# Side-chain preferences of a minibinder against a Novosphingobium NTF2 family protein

A glycine within a helix, with no side chain to cover its backbone, lay in the middle of the binding site on the target, a nuclear transport factor 2 family protein from unclassified Novosphingobium. The binder was a helical miniprotein of 84 residues. All structures and binding effects were predicted by computation, and none was measured.

Target sequence: MTSGAAAQNKAIVARFFETFSSGNVPALLDAMADGGSWWVSGRLEGMSGRYDKASFGPLVEGAKAIYKSGSLMITPVSMIAEGDRVAVEATGFAELADGRSYTPQYHFLVTVRDGKVFEVREYMDTQHAKDIFFGS

Starting binder sequence: SLRILRERVKELSKYAKNNQRVRKLLEAAEEAPPKQFIVYHKAVKVLKEMVTEEYKENPTEELRKLIEALKELIEELKEIVKAQ

Co-folded model of the target and the binder:
């Protein structure tokens, strides 16, 4: 039971990040549970804070517009699952239209409920994100 | 102001019919809460540069009008973000 649930939750979270990486925001939101949320750590004005599905969709659409390919690739490096939570170490990659690269280092704590992502707690590379979204 | 910005975003969507990326960004901006406008400010600046490069390759009146509209949106977003 526990090992099966852990493997299933890891698969759900892996697919969730594949969907995020595809740039398909409607599909991403559909993979989030009703009442689900996404929290971004730090003090980045306009990015840090808690978002419900209604407010998260526009944020992702805005952010992806600056990526040359139209999406940010998030690649899980390792996952640890316990109970309904999955801890994810990940890297990101996007090339910008101006030639720069956005290569954040991530940790995510993801809560899975009823086969969907209920909560994401994103700990991101805030200095790199600040340079990309708030810099020249 | 926020009300004027949202009305301008709606007006601009008609100039973006042949640019899916701009159109999708404008559609998302219509639903965005004001705290996210700093992200849109950056995104619109990037898209304006991309449209400007397209205009250099194909200088149409439609693209010229889109560039001018994007410039106006950038300034309004800048003022709203600055006031926050």

In the starting model, binder V39 and Y40 on helix 3 covered that glycine, target G62. From helix 2, binder R21 hydrogen-bonded to the backbone of target A65, Y67 and K68. Each binder variant was built on and compared with the current lead, initially the starting design.

## Helix 3 and the target helix around G62

Q36->H + A43->K + V46->L underperformed the starting design in silico. Binder Q36 had hydrogen-bonded to the target S55 backbone, A43 had grazed target G62, A65 and I66, and V46 had rested on target I66. The variant could not be placed reliably, and no single substitution could be blamed.

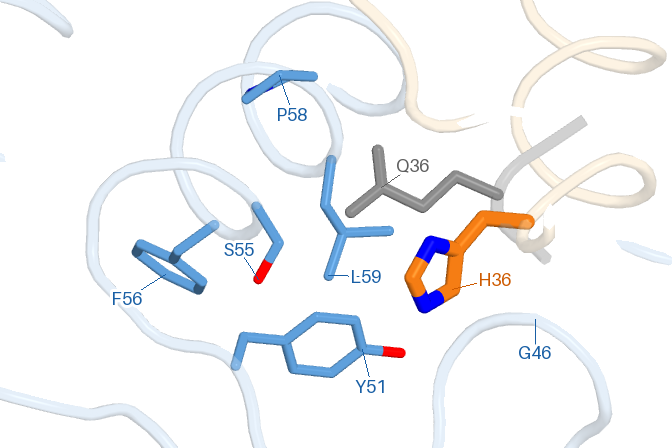
Q36->H laid onto the earlier pose, with the old side chain gray, the new one orange and target residues, including S55, P58 and L59, blue. These views use one predicted model apiece and draw its polar contacts as dashes; a bond that most other predictions lack is treated as absent in the text.

V39->I outperformed the starting design by a wide margin in silico and became the current lead. Valine had contacted only target G62, whereas isoleucine also reached target M47 and F134. The extra carbon probably filled a hydrophobic gap while preserving valine's branching next to the backbone.

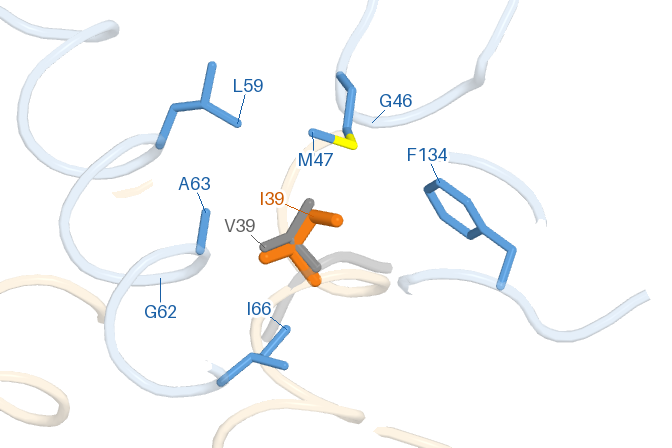
V39->I with target M47, G62 and F134.

With A28->E, the design underperformed heavily in silico. The alanine, on helix 2, had lain against target E61. No dependable complex was predicted, but a longer, acidic side chain could have brought both crowding and charge repulsion beside that glutamate.

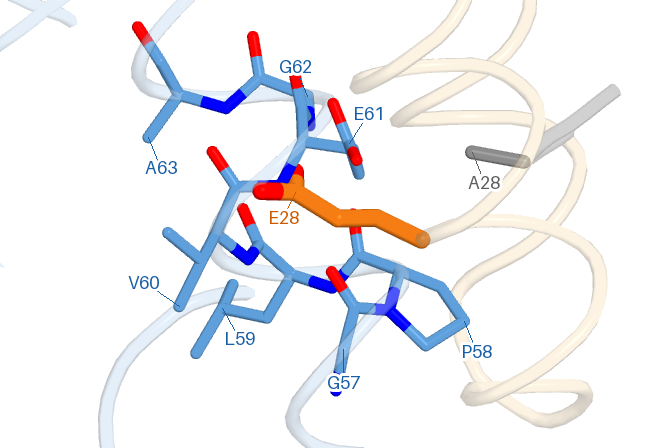
A28->E laid onto the earlier pose near target P58, E61 and G62.

I39->L markedly underperformed the current lead in silico. Isoleucine had bridged target M47, G62 and F134, while the leucine variant had no well-defined placement. Because the two residues are isomers, the position appeared to select for shape as well as hydrophobicity.

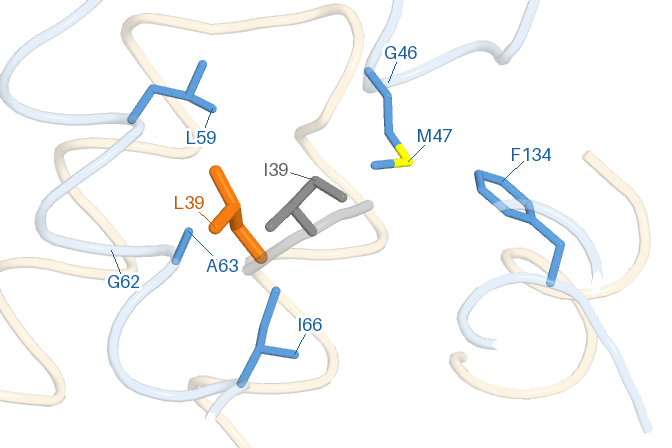
I39->L among target M47, G62, I66 and F134.

A28->L + A32->D + I38->F underperformed by a large margin in silico. Binder A28 had contacted target E61, the loop residue A32 had brushed target P58, and I38 had leaned on target F134. Added bulk or the new charge may have interfered, but the modelled complex was too uncertain to tell.

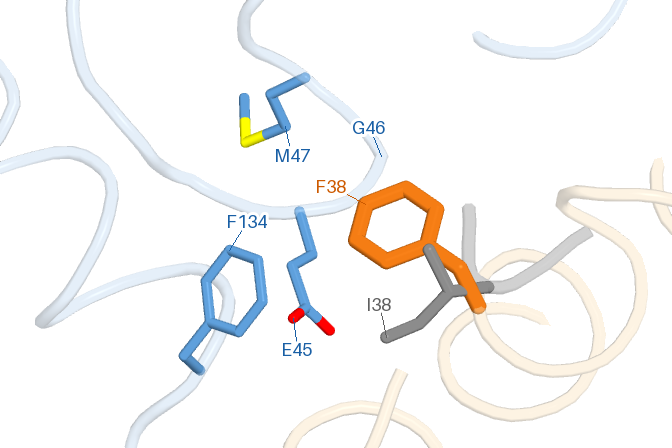
I38->F beside target E45, M47 and F134.

## The surface at target A65 and I66

In silico, A43->D strongly underperformed the current lead. The alanine had sat close to target G62, A65 and I66, and no reliable binding geometry remained with aspartate. A carboxylate there would probably have shed water without finding a compensating partner.

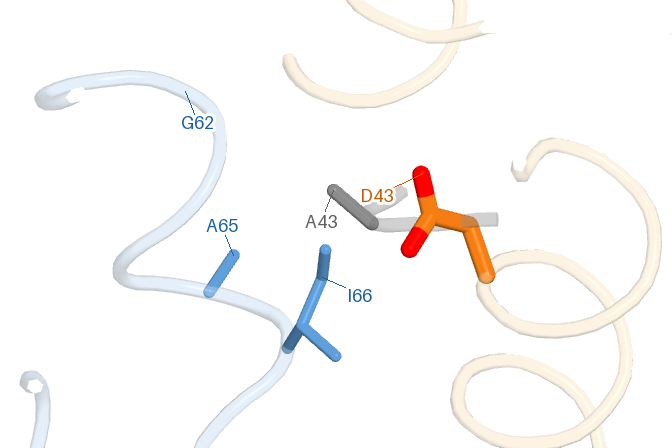
A43->D facing target G62, A65 and I66.

The combination L25->F + I38->M + L47->Y underperformed severely in silico. Binder L25 had rested on target A65, L47 had skimmed the same residue, and I38 had met target F134. Two aromatic rings may have crowded the area around A65, although the variant's placement was uncertain and the substitutions' effects were not separated.

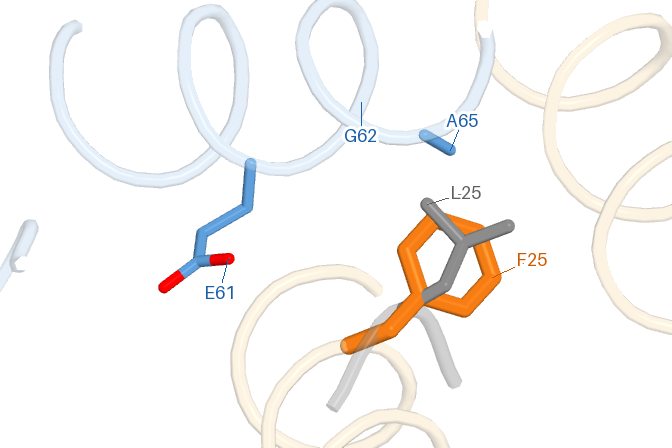
L25->F near target E61, G62 and A65.

V46->I greatly underperformed the current lead in silico. Valine had nestled against target I66, and isoleucine yielded no trustworthy complex. The same added carbon that had helped at binder position 39 may have had no room here.

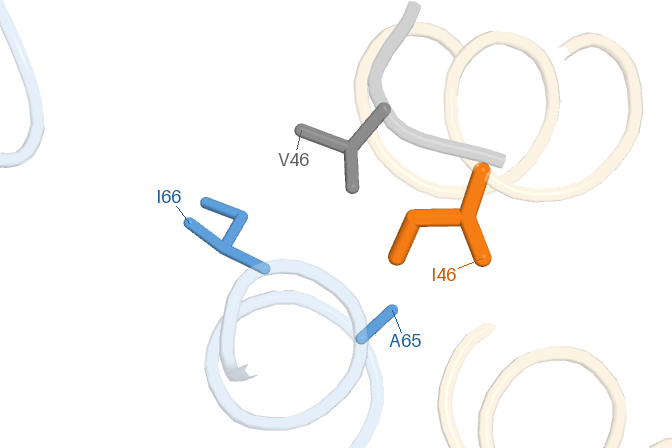
V46->I laid onto the earlier pose beside target A65 and I66.

## Helix 3 from target Y51 to A65

K35->L underperformed substantially in silico. The lysine, near the beginning of helix 3, had lain against target Y51. Leucine removed both charge and flexibility, either of which might have suited this edge of the site, but without a reliable model the cause stayed unclear.

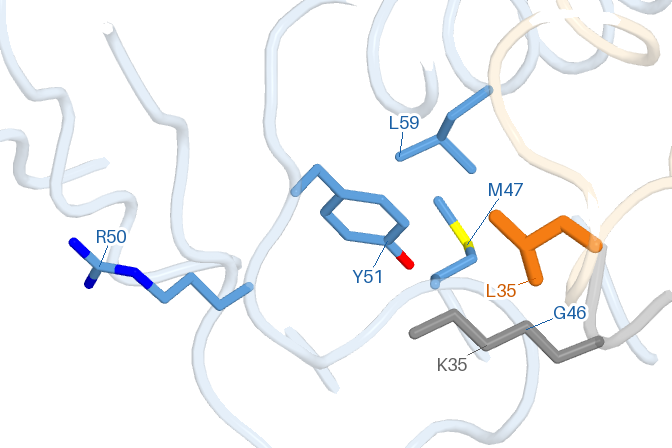
K35->L laid onto the earlier pose near target G46, R50 and Y51.

L47->Q far outperformed the current lead in silico and was carried forward with I39. Leucine had made only glancing contact with target A65, whereas glutamine hydrogen-bonded to its backbone. Binder R21 lost its own bond to that residue. The gain suggested that a neutral amide matched this exposed backbone better than a hydrocarbon did.

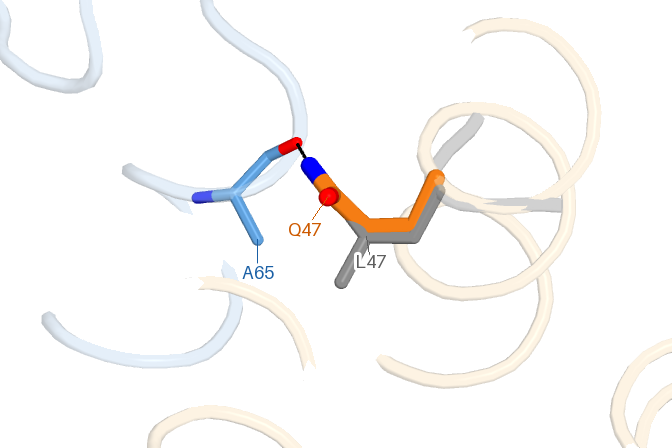
L47->Q next to target A65.

The K35->H variant underperformed in silico. In the current lead, the lysine had lightly touched target G46, R50 and Y51, and histidine kept only the marginal contacts with G46 and Y51. So small a difference did not clearly explain the result.

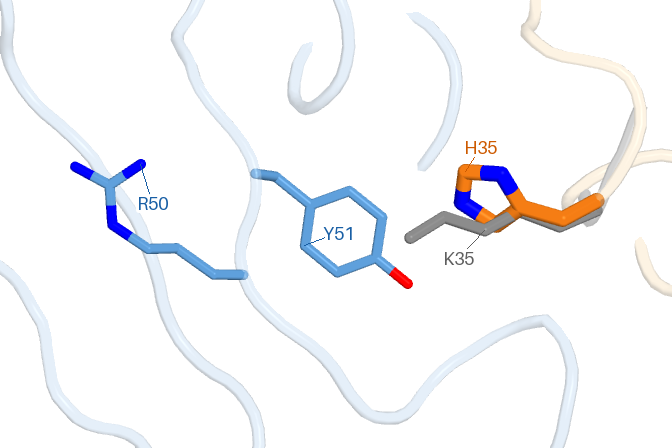
K35->H with target R50 and Y51.

## The patch around target P58 and E61

A28->N + K35->Y + Y40->H underperformed sharply in silico. Binder A28 had adjoined target E61, K35 had grazed target Y51, and Y40 had covered target P58 and G62 while hydrogen-bonding to the P58 backbone. The shorter histidine may have been unable to fill both of the tyrosine's roles, but the variant had no dependable placement, and any of its substitutions could have contributed.

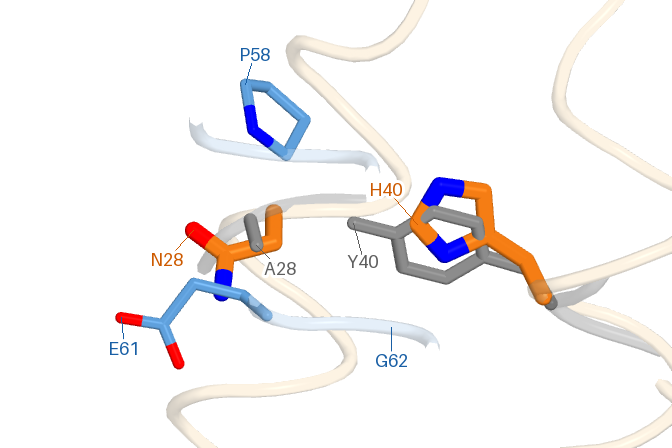
Y40->H and A28->N near target P58, E61 and G62.

For Q36->E + I39->M + A43->I, the underperformance in silico was large. Binder Q36 had hydrogen-bonded to the backbone of target S55 and L59, I39 had spanned target M47, G62 and F134, and A43 had sat near target G62. The complex became uncertain. Plausible causes included the loss of an amide donor, the loss of branching and extra bulk at a close approach.

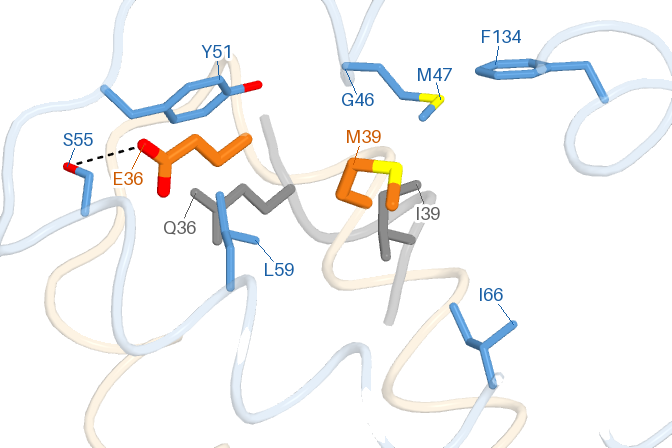
I39->M and Q36->E with target M47, S55, L59 and F134.

On its own, A28->L underperformed the current lead by a wide margin in silico. Leucine kept the contact with target E61 and added target P58, while binder A43 settled against target A65. However, binder R21 lost its hydrogen bonds to target Y67 and K68, and binder Q36 lost its bond to target S55. The larger side chain apparently shifted the binder, gaining local packing at the expense of polar contacts on both flanks.

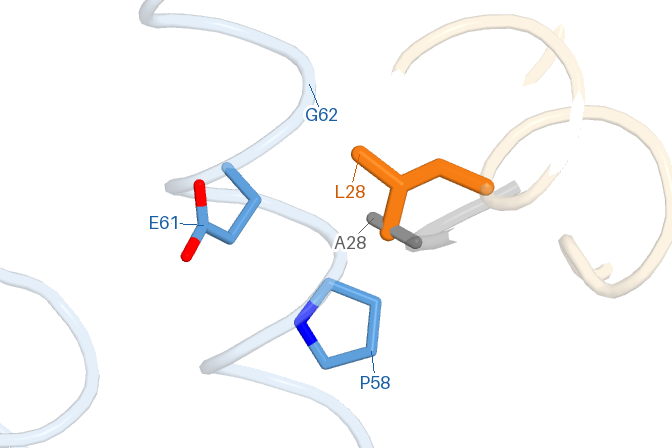
A28->L against target P58, E61 and G62.

## Target F134 and the backbone from K64 to K68

I38->R performed on a par with the current lead in silico and was not adopted. Both side chains rested on target F134, suggesting that the aliphatic stem of arginine could stand in for isoleucine.

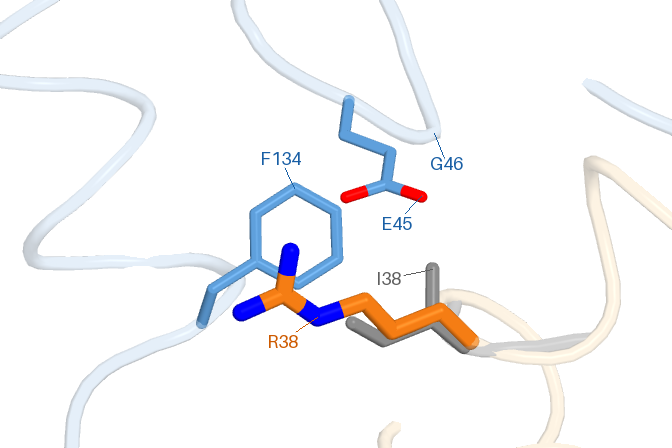
I38->R beside target E45, G46 and F134.

Q47->K strongly underperformed in silico. Lysine lay against target A65 without making glutamine's backbone hydrogen bond, and binder R21 lost its bonds to target Y67 and K68. A second positive charge in this area may have displaced the arginine.

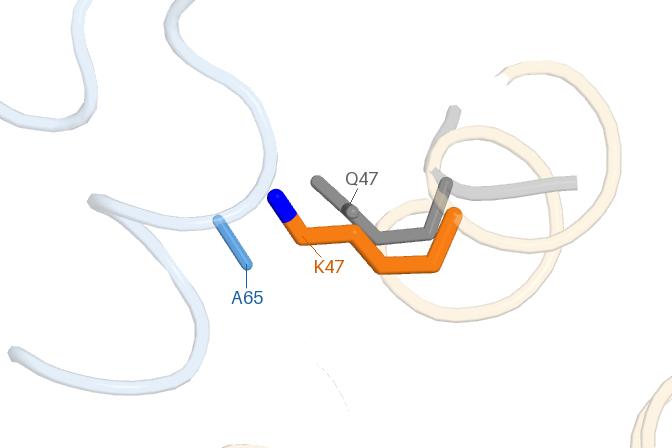
Q47->K next to target A65.

L12->A + K24->T + I38->R outperformed the current lead in silico, and all three substitutions were kept. Binder position 12, on helix 1, had no persistent target contact before or after, position 24 still only grazed target E61, and position 38 stayed on target F134. Elsewhere, binder R21 gained a hydrogen bond to the target K64 backbone, and binder A43 closed onto target G62. Since I38->R alone had been neutral, the gain probably involved the other substitutions or the combination, perhaps through a subtle reseating of the helices.

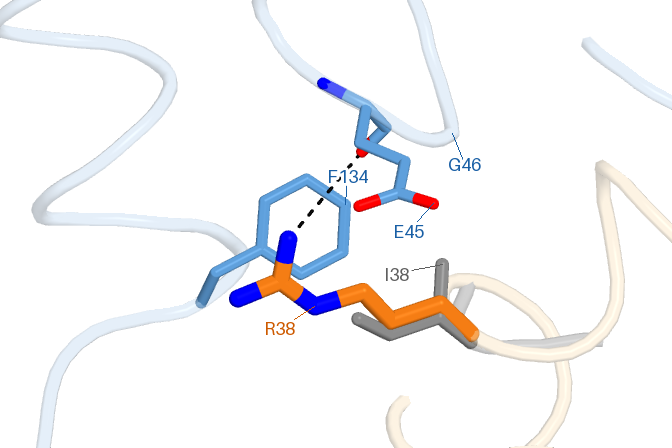
I38->R in the triple variant, with target E45, G46 and F134.

Made singly, L25->F underperformed the current lead in silico. Phenylalanine retained leucine's contact with target A65, and binder Q47 gained packing there, but binder R21 lost its backbone bonds to target K64, Y67 and K68. As at position 28, extra bulk on helix 2 seemed to disturb the arginine.

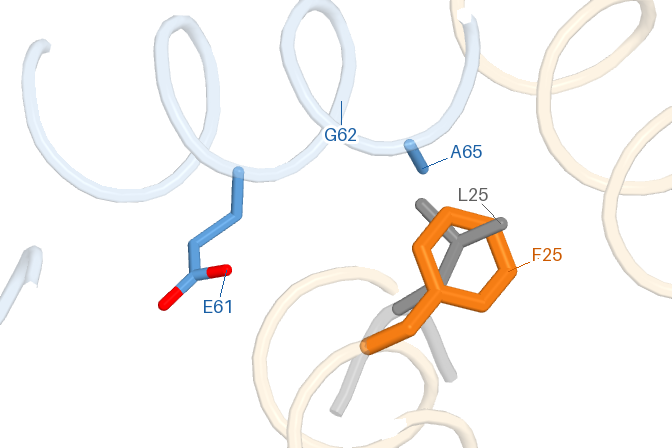
L25->F as a single substitution, near target E61, G62 and A65.

## The interface as a whole

The best design carried L12->A + K24->T + I38->R + V39->I + L47->Q. It far outperformed the starting design in silico, and its interface was predicted with confidence.

Final binder sequence: SLRILRERVKEASKYAKNNQRVRTLLEAAEEAPPKQFRIYHKAVKVQKEMVTEEYKENPTEELRKLIEALKELIEELKEIVKAQ

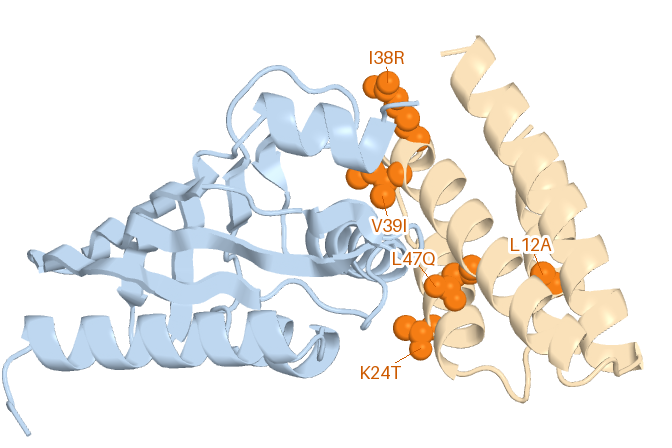
The final complex, with the target pale blue, the binder pale orange and side chains that differ from the start as orange spheres.

The predictions favored a closely fitted nonpolar center flanked by hydrogen bonds to the target backbone. The clearest preferences were isoleucine at binder position 39, reaching target M47, G62 and F134, and glutamine at position 47, bonding to target A65. Binder R21, Q36 and Y40 supplied the other backbone bonds, although none was varied alone. Among the residues compared, the models preferred alanine at binder positions 28 and 43, valine at 46, leucine at 25 and lysine at 35, while position 38 accepted isoleucine or arginine against target F134.

The predictions disfavored acidic residues at binder positions 28 and 43, leucine at 39, lysine at 47 and added bulk at 25, 28 or 46. Extra packing did not pay off in any variant where binder R21 lost its hold on the backbone of target Y67 and K68.